Researcher: The target is a lipocalin-like domain-containing protein from Aquiflexum.

Target sequence: MKKLLVPVLFLLLMFSCNQVDKNPEFNILGYWNLAELTNSWTNETVIGEELDFTERYIFNGDGTFIKTSTIAKGQGETAAIPDQALGLFELIPSDDSGYIFKVILTYDTNVHMAANCSEGNQEFMFITGDKKLTNMTSAACDGPVFVYTKK

Starting minibinder: DEFADEFLELALKKGGFTEEQKEMIERVFRRAYERLKEAGSEEEAFEIIEEEMEELKEEIEDPEEARDFVYRVQGLLSFFAWLLEEREEEEQ

Predicted structure:
């Protein structure tokens, strides 16, 4: 009886783990910059210096995000102060071979800045295997595919 | 420099901040600018800005208002830091 208690206790500890994060080194926190924009109609991709606006996500350790964008501001001197949106994010591990995380943003302010196919306050993105943040949701309503990178 | 002063002036004019908030933003931006000029990476800039936001929170007496205001300041300062880095890269 005493020899069986040790194996049973060990098995119970192993069963205590509910989820295993397959990407424990991944860290979403920090700055993510718009790097690529692909037009869904033409399949043309605009990258880097050819982008006409700046768009960034900031993910904080307290579960908040900030989106900044100059897309509505035009170019040059008028793009000096970005529009901002604030909200909460959730990072969900994914077993999909193309994606390692799903990212759900819930906007608290400036909901129109959410890149979705609705007037809702949520935005859905993915972290791909190459650790890029991708929004393909807008493509469902003929919007672009957005790809963000973390420096 | 004049770029930093112009950015700050526009942010304060457009932001709908109270006079007390404007004074706090000016102090934070002045302190952060001196550190951000010498930051060697975006990760270092992020850490600098996190520290400045923690200090800003300690200066605020209304905790409920502190959350939204601090995030707005963080967004502005982070965008400014990105602009500084972009200008330095273009000069090379």
């Amino acid at each position: 009886m005493k020899k069986l208690l040790v194996p049973v206790l060990f098995l119970l500890l192993m069963f205590s783990c509910n989820q295993v994060d397959k990407n424990p080194e991944f860290n979403i926190l920090g700055y993510w910059n718009l790097a690529e924009l692909t037009n869904s109609w033409t399949n043309e991709t605009v990258i880097g210096e050819e982008l006409d606006f700046t768009e960034r996500y900031i993910f904080n350790g307290d579960g908040t995000f900030i989106k900044t964008s100059t897309i509505a501001k035009g170019q040059g001197e008028t793009a000096a102060i970005p529009d901002q949106a604030l909200g909460l994010f959730e990072l969900i591990p994914s077993d999909d071979s193309g994606y390692i995380f799903k990212v759900i943003l819930t906007y608290d302010t400036n909901v129109h800045m959410a890149a979705n196919c609705s007037e809702g306050n949520q935005e859905f993105m993915f972290i791909t295997g190459d650790k890029k943040l991708t929004n393909m949701t807008s493509a469902a309503c003929d919007g672009p595919v957005f790809v963000y990178t973390k420096k | 420099d004049e770029f930093a002063d112009e950015f700050l002036e526009l942010a304060l004019k457009k932001g709908g901040f109270t006079e007390e908030q404007k004074e706090m933003i000016e102090r934070v931006f002045r302190r952060a600018y001196e550190r951000l000029k010498e930051a060697g990476s975006e990760e270092e800039a992020f850490e600098i800005i996190e520290e400045e936001m923690e200090e800003l929170k300690e200066e605020i007496e209304d905790p409920e208002e502190a959350r939204d205001f601090v995030y707005r300041v963080q967004g502005l300062l982070s965008f400014f830091a990105w602009l500084l880095e972009e200008r330095e890269e273009e000069e090379q």

All structures and binding effects discussed here are computed, not measured.

What does E42H/Y71W do in the first round?

Modeller: Both sit on binder helices. E42 lies against target Y31 and K151, hydrogen-bonds to N33 and forms a salt bridge with R56. Y71 hydrogen-bonds to target D62 and rests on T64, I66 and L86. Predicted affinity decreases sharply, and no reliable binding pose remains. Two polar anchors change together, so neither can be singled out.

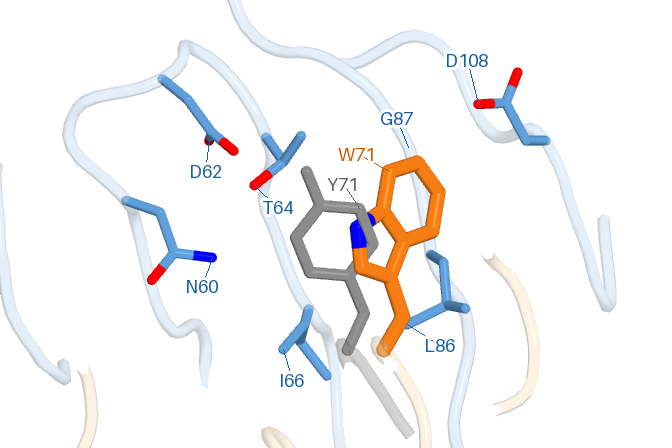
Y71W near target D62, T64, I66 and L86, with the old side chain gray, the new one orange and target residues blue. Throughout, dashed lines are the polar contacts of just the one model drawn; the discussion ignores those that don't recur across predictions.

Researcher: What about A45F, in helix 3?

Modeller: A45 only grazes target Y31. The modelled interface deteriorates. F45 finds no lasting partner, and although binder F46 reaches target K151, binder E42 loses its contacts with Y31, N33 and R56. The bulky ring may unsettle its neighbours.

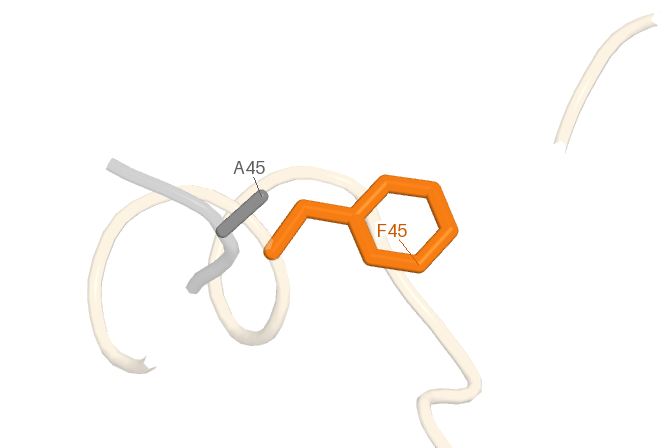
A45F, with no target residue close enough to be drawn.

Researcher: And E42S/F79L?

Modeller: This shortens binder E42, with its polar links, and F79, which in helix 4 covers target T54, T70 and P82. The design is much less likely to bind, by the model, and has no dependable placement. Shrinking both may leave too little contact surface.

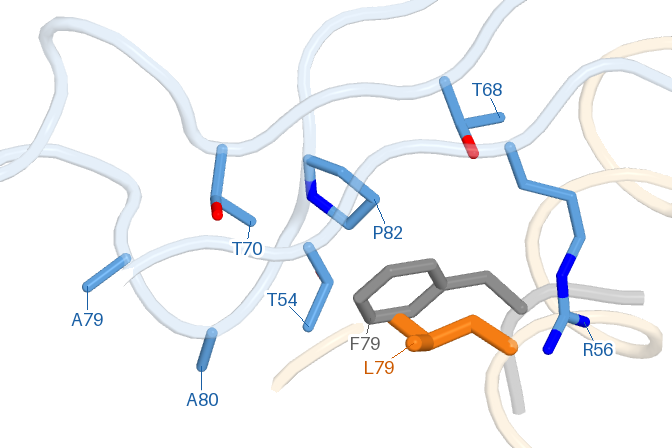
F79L beside target T54, T70 and P82.

Researcher: What happens with E42M alone?

Modeller: It gives up the glutamate that bonds to target N33 and R56. Predicted affinity increases greatly, and this becomes the baseline. M42 still lies against target Y31 and K151. Binder W82 gains Y31, N33 and K151, while it and F79 leave target T54. A flexible, nonpolar side chain may let the tryptophan settle here, outweighing the lost salt bridge.

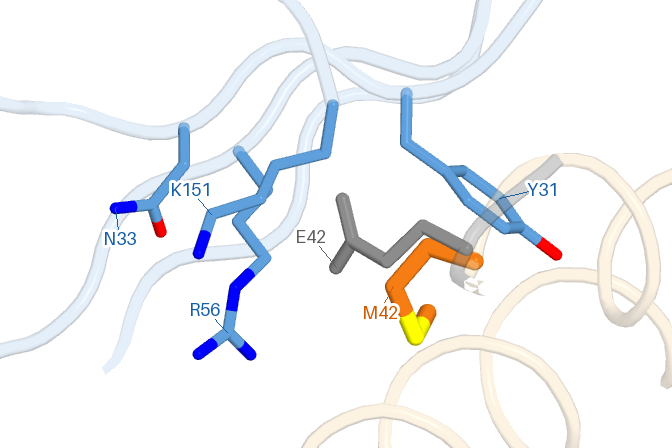
E42M among target Y31, N33, R56 and K151.

Researcher: Building on M42, how does R72I/S78Q fare?

Modeller: In helix 4, R72 has a backbone hydrogen bond with target Q84, and S78 nestles against target Y31 and hydrogen-bonds to it. The modelled interface deteriorates severely, leaving no convincing pose. Glutamine may crowd Y31, or branched isoleucine may suit the helix poorly.

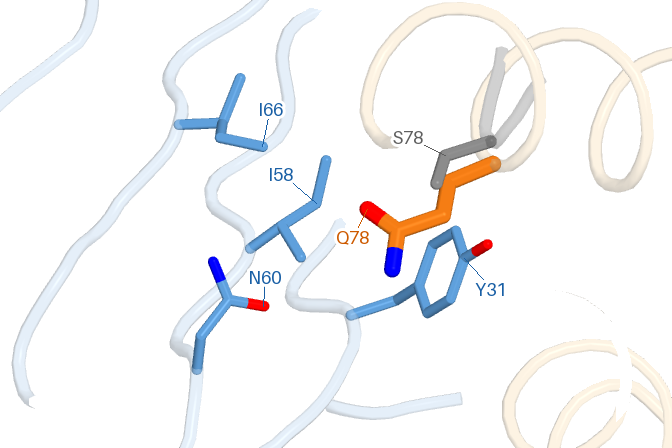
S78Q near target Y31, I58, N60 and I66.

Researcher: What about L10F/R72Q?

Modeller: L10, in helix 1, leans on target I81, and binder R72 has that link to Q84. There is a large decrease in predicted affinity, and the binder's position becomes uncertain. Phenylalanine could be too big beside I81, but the two changes cannot be separated.

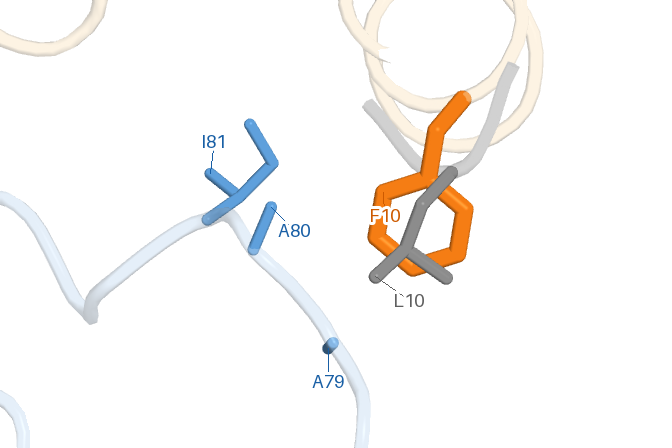
L10F beside target A79, A80 and I81.

Researcher: And K14I/I49M?

Modeller: Both are peripheral: K14 in helix 1 brushes target I81, and I49 in helix 3 brushes target Y31. By the model, the design is far less likely to bind, with no trustworthy pose. Such light contacts do not explain this.

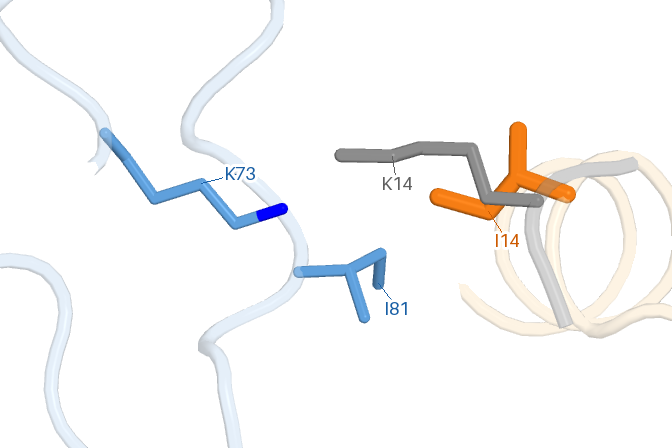
K14I near target K73 and I81.

Researcher: What does R72F do by itself?

Modeller: It replaces the arginine at the backbone link with target Q84. Predicted affinity decreases. F72 keeps that bond and adds packing on Q84, and binder K14 bonds to the backbone of target P82, but binder F46 loses target I58. The local gain may cost some fit elsewhere.

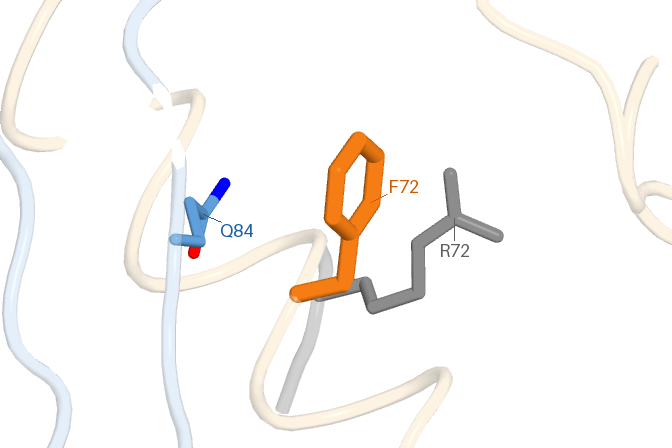
R72F beside target Q84.

Researcher: How about L76N?

Modeller: L76, in helix 4, lightly touches target I81 and Q84. The modelled interface deteriorates greatly. N76 hydrogen-bonds to Q84, and binder K14 gains polar links to target I81 and D83. However, binder M42 and W82 lose target Y31, and F46 loses I58. The new polar bonds seem a poor exchange for that hydrophobic packing.

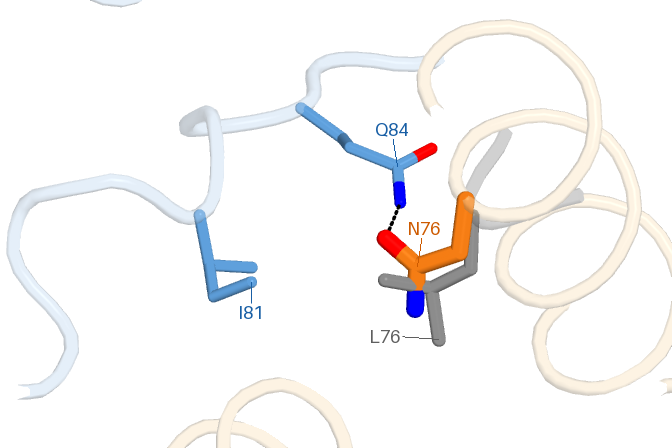
L76N beside target I81 and Q84.

Researcher: What comes of F46V/F79L?

Modeller: F46, in helix 3, spans target G30, Y31 and I58, while binder F79 now rests on target T70 and P82. Predicted affinity decreases steeply, and no credible pose emerges. Smaller aliphatic groups probably cannot cover the surface these two rings do.

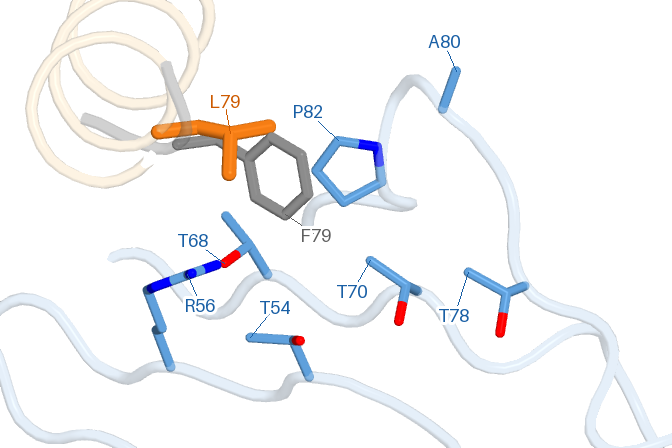
F79L near target T68, T70 and P82.

Researcher: And R72F/F79H?

Modeller: These are the binder's arginine at target Q84 and its ring on target T70 and P82. The modelled interface improves, and both changes enter the baseline. F72 packs against Q84 and keeps the backbone bond. H79 stays on P82 and hydrogen-bonds to the backbone of target A80. Since R72F alone was unfavorable, histidine appears to make the difference, perhaps by offering this loop both a flat ring and a polar partner. It is untested without F72.

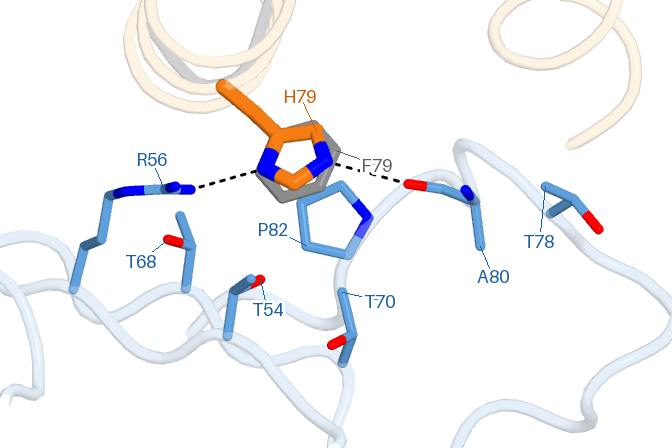
F79H near target T70, A80 and P82.

Researcher: From that baseline, what does Y71L/W82M do?

Modeller: Binder Y71 bonds to target D62 and covers T64, I66 and L86. W82, also in helix 4, lies on target N33, R56 and K151. The design is less likely to bind, by the model. L71 keeps the packing but loses the bond, M82 sits on target T54 and R56, and binder F46 loses I58. Either lost ring could be responsible.

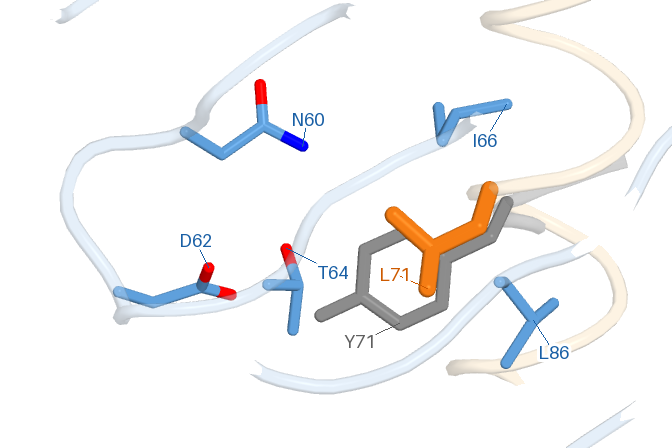
Y71L near target D62, T64, I66 and L86.

Researcher: What about T18N/D68E?

Modeller: T18 is in a binder loop with no persistent target contact, and D68 in helix 4 just reaches target L86 and T109. Predicted affinity decreases. N18 stays free, E68 rests on L86, and binder Q74 bonds to target Y31. Meanwhile binder M42 loses Y31 and F46 loses G30 and I58, suggesting that helix 3 sits less snugly.

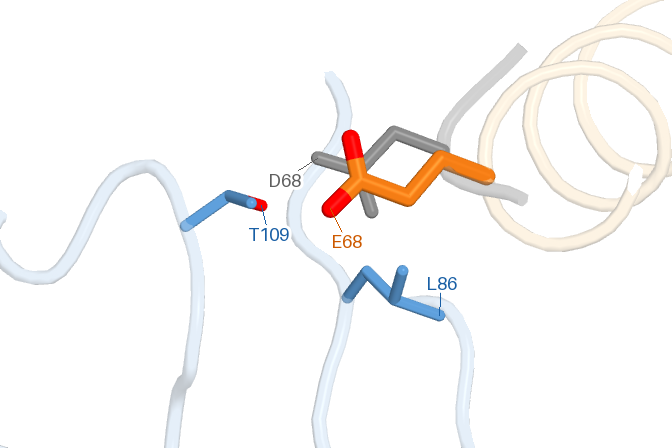
D68E beside target L86 and T109.

Researcher: And S78Y?

Modeller: The binder's small serine touches target Y31 and hydrogen-bonds to it. The modelled interface deteriorates markedly. Y78 contacts Y31 and I58, but the hydrogen bond goes, as does binder F46's contact with I58. Binder R67 gains target L86 and D108, yet the large ring probably intrudes where F46 fitted.

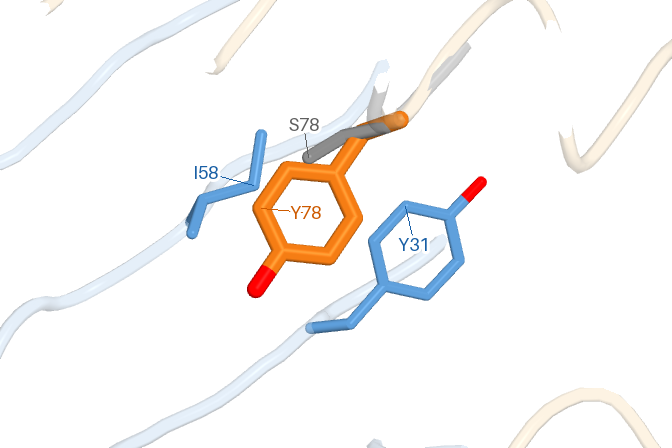
S78Y beside target Y31 and I58.

Researcher: How does F46I/Q74M fare?

Modeller: Binder F46 covers target G30, Y31 and I58, and Q74 in helix 4 hydrogen-bonds to target N60 and touches I66. By the model, binding becomes less likely. I46 retains only Y31, M74 lies on Y31 and I66 without the bond, and binder M42 loses Y31. Scattered new contacts elsewhere apparently cannot replace the ring and the amide.

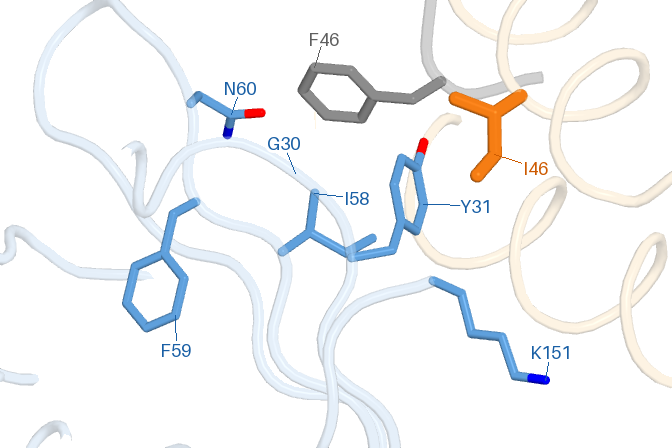
F46I near target G30, Y31 and I58.

Researcher: What does W82M do alone?

Modeller: It removes the binder's indole ring from target N33, R56 and K151. Predicted affinity decreases greatly. M82 touches the same three residues, while binder F46 loses I58. A thin chain probably covers the long arginine and lysine side chains less well than a broad ring. The contacts leave unclear why the loss was smaller alongside Y71L.

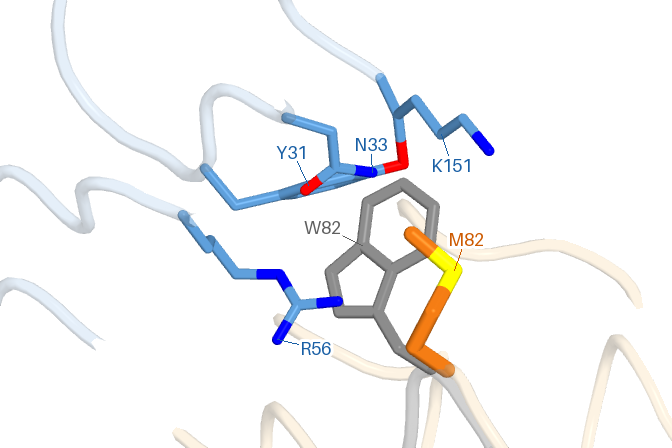
W82M among target Y31, N33, R56 and K151.

Researcher: And M42I/Y71L?

Modeller: Binder M42 lies on target Y31 and K151, and Y71 has its D62 bond and its packing on T64, I66 and L86. Predicted affinity is about unchanged, so the baseline stays. I42 keeps only K151, and L71 keeps its packing without the bond. Binder F46 and S78 lose some contacts, perhaps offset by binder R67 reaching target T64 and D108, and D68 reaching L86. The D62 bond looks dispensable in this combination.

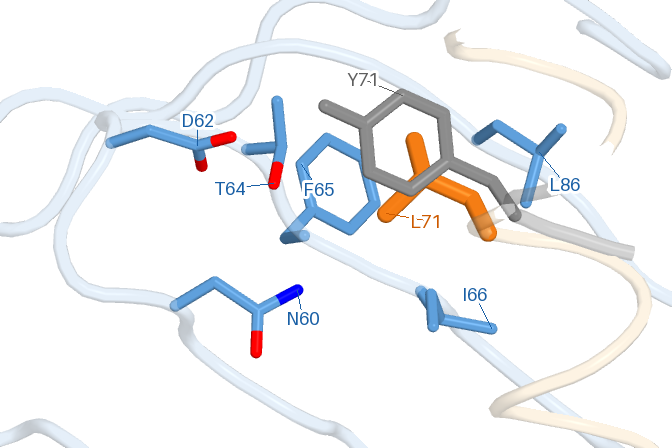
Y71L near target D62, T64, I66 and L86.

Researcher: What about M42D/E43D?

Modeller: Besides binder M42 on target Y31 and K151, this changes its neighbour E43, which skims K151. The modelled interface holds about level, and the baseline is kept. D42 touches both of methionine's partners, and D43 has no steady contact. Binder R67 gains a salt bridge with target D108, and S78 a backbone bond with R56. An acid is thus tolerated at 42 here, so the earlier gain from methionine may reflect fit more than removal of charge.

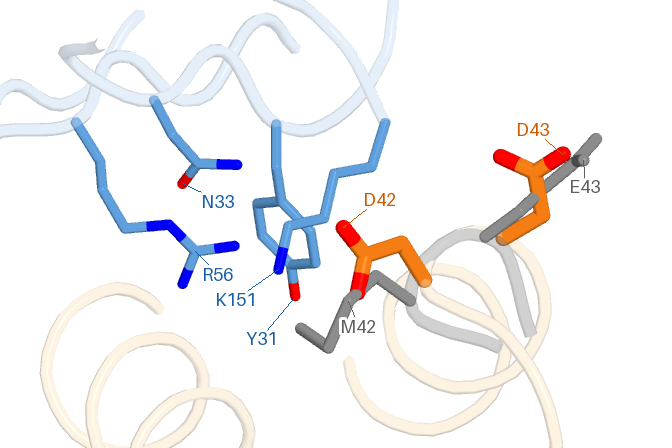
M42D/E43D near target Y31, N33, R56 and K151.

Researcher: Which design is best overall?

Modeller: The one carrying E42M/R72F/F79H. Its predicted affinity is far higher than at the start, and its interface is modelled with confidence.

Final sequence: DEFADEFLELALKKGGFTEEQKEMIERVFRRAYERLKEAGSMEEAFEIIEEEMEELKEEIEDPEEARDFVYFVQGLLSHFAWLLEEREEEEQ

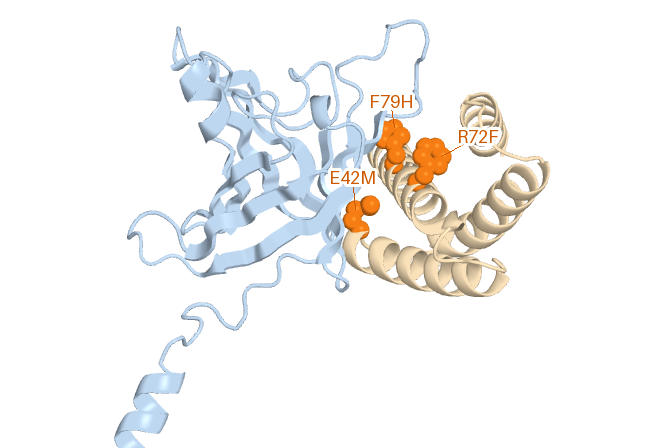
The whole final complex, with the target pale blue, the binder pale orange and the changed side chains as orange spheres.

Researcher: What does this target want from a binder?

Modeller: The predictions favor close packing around target Y31. That means tryptophan at binder 82 over target N33, R56 and K151, a small serine at 78, and phenylalanine at 46, though 46 was only changed in pairs. Methionine at 42 gives the largest predicted gain, with isoleucine and aspartate tolerated in the combinations tried.

On the neighbouring target strands, binder 71 supplies hydrophobic cover for T64, I66 and L86, as tyrosine or possibly leucine, and binder Q74 offers an amide to N60. At the target's A80 to P82 loop, the predictions favor histidine at binder 79, paired with phenylalanine at 72 against Q84. Nonpolar binder F7, L10, A11 and L76 surround target I81.

They disfavor bulky rings at binder 45 and 78, asparagine at 76 and methionine at 82. Extra contacts are no assurance of higher predicted affinity, especially when binder F46 slips off target I58, a loss seen in many of the weaker models.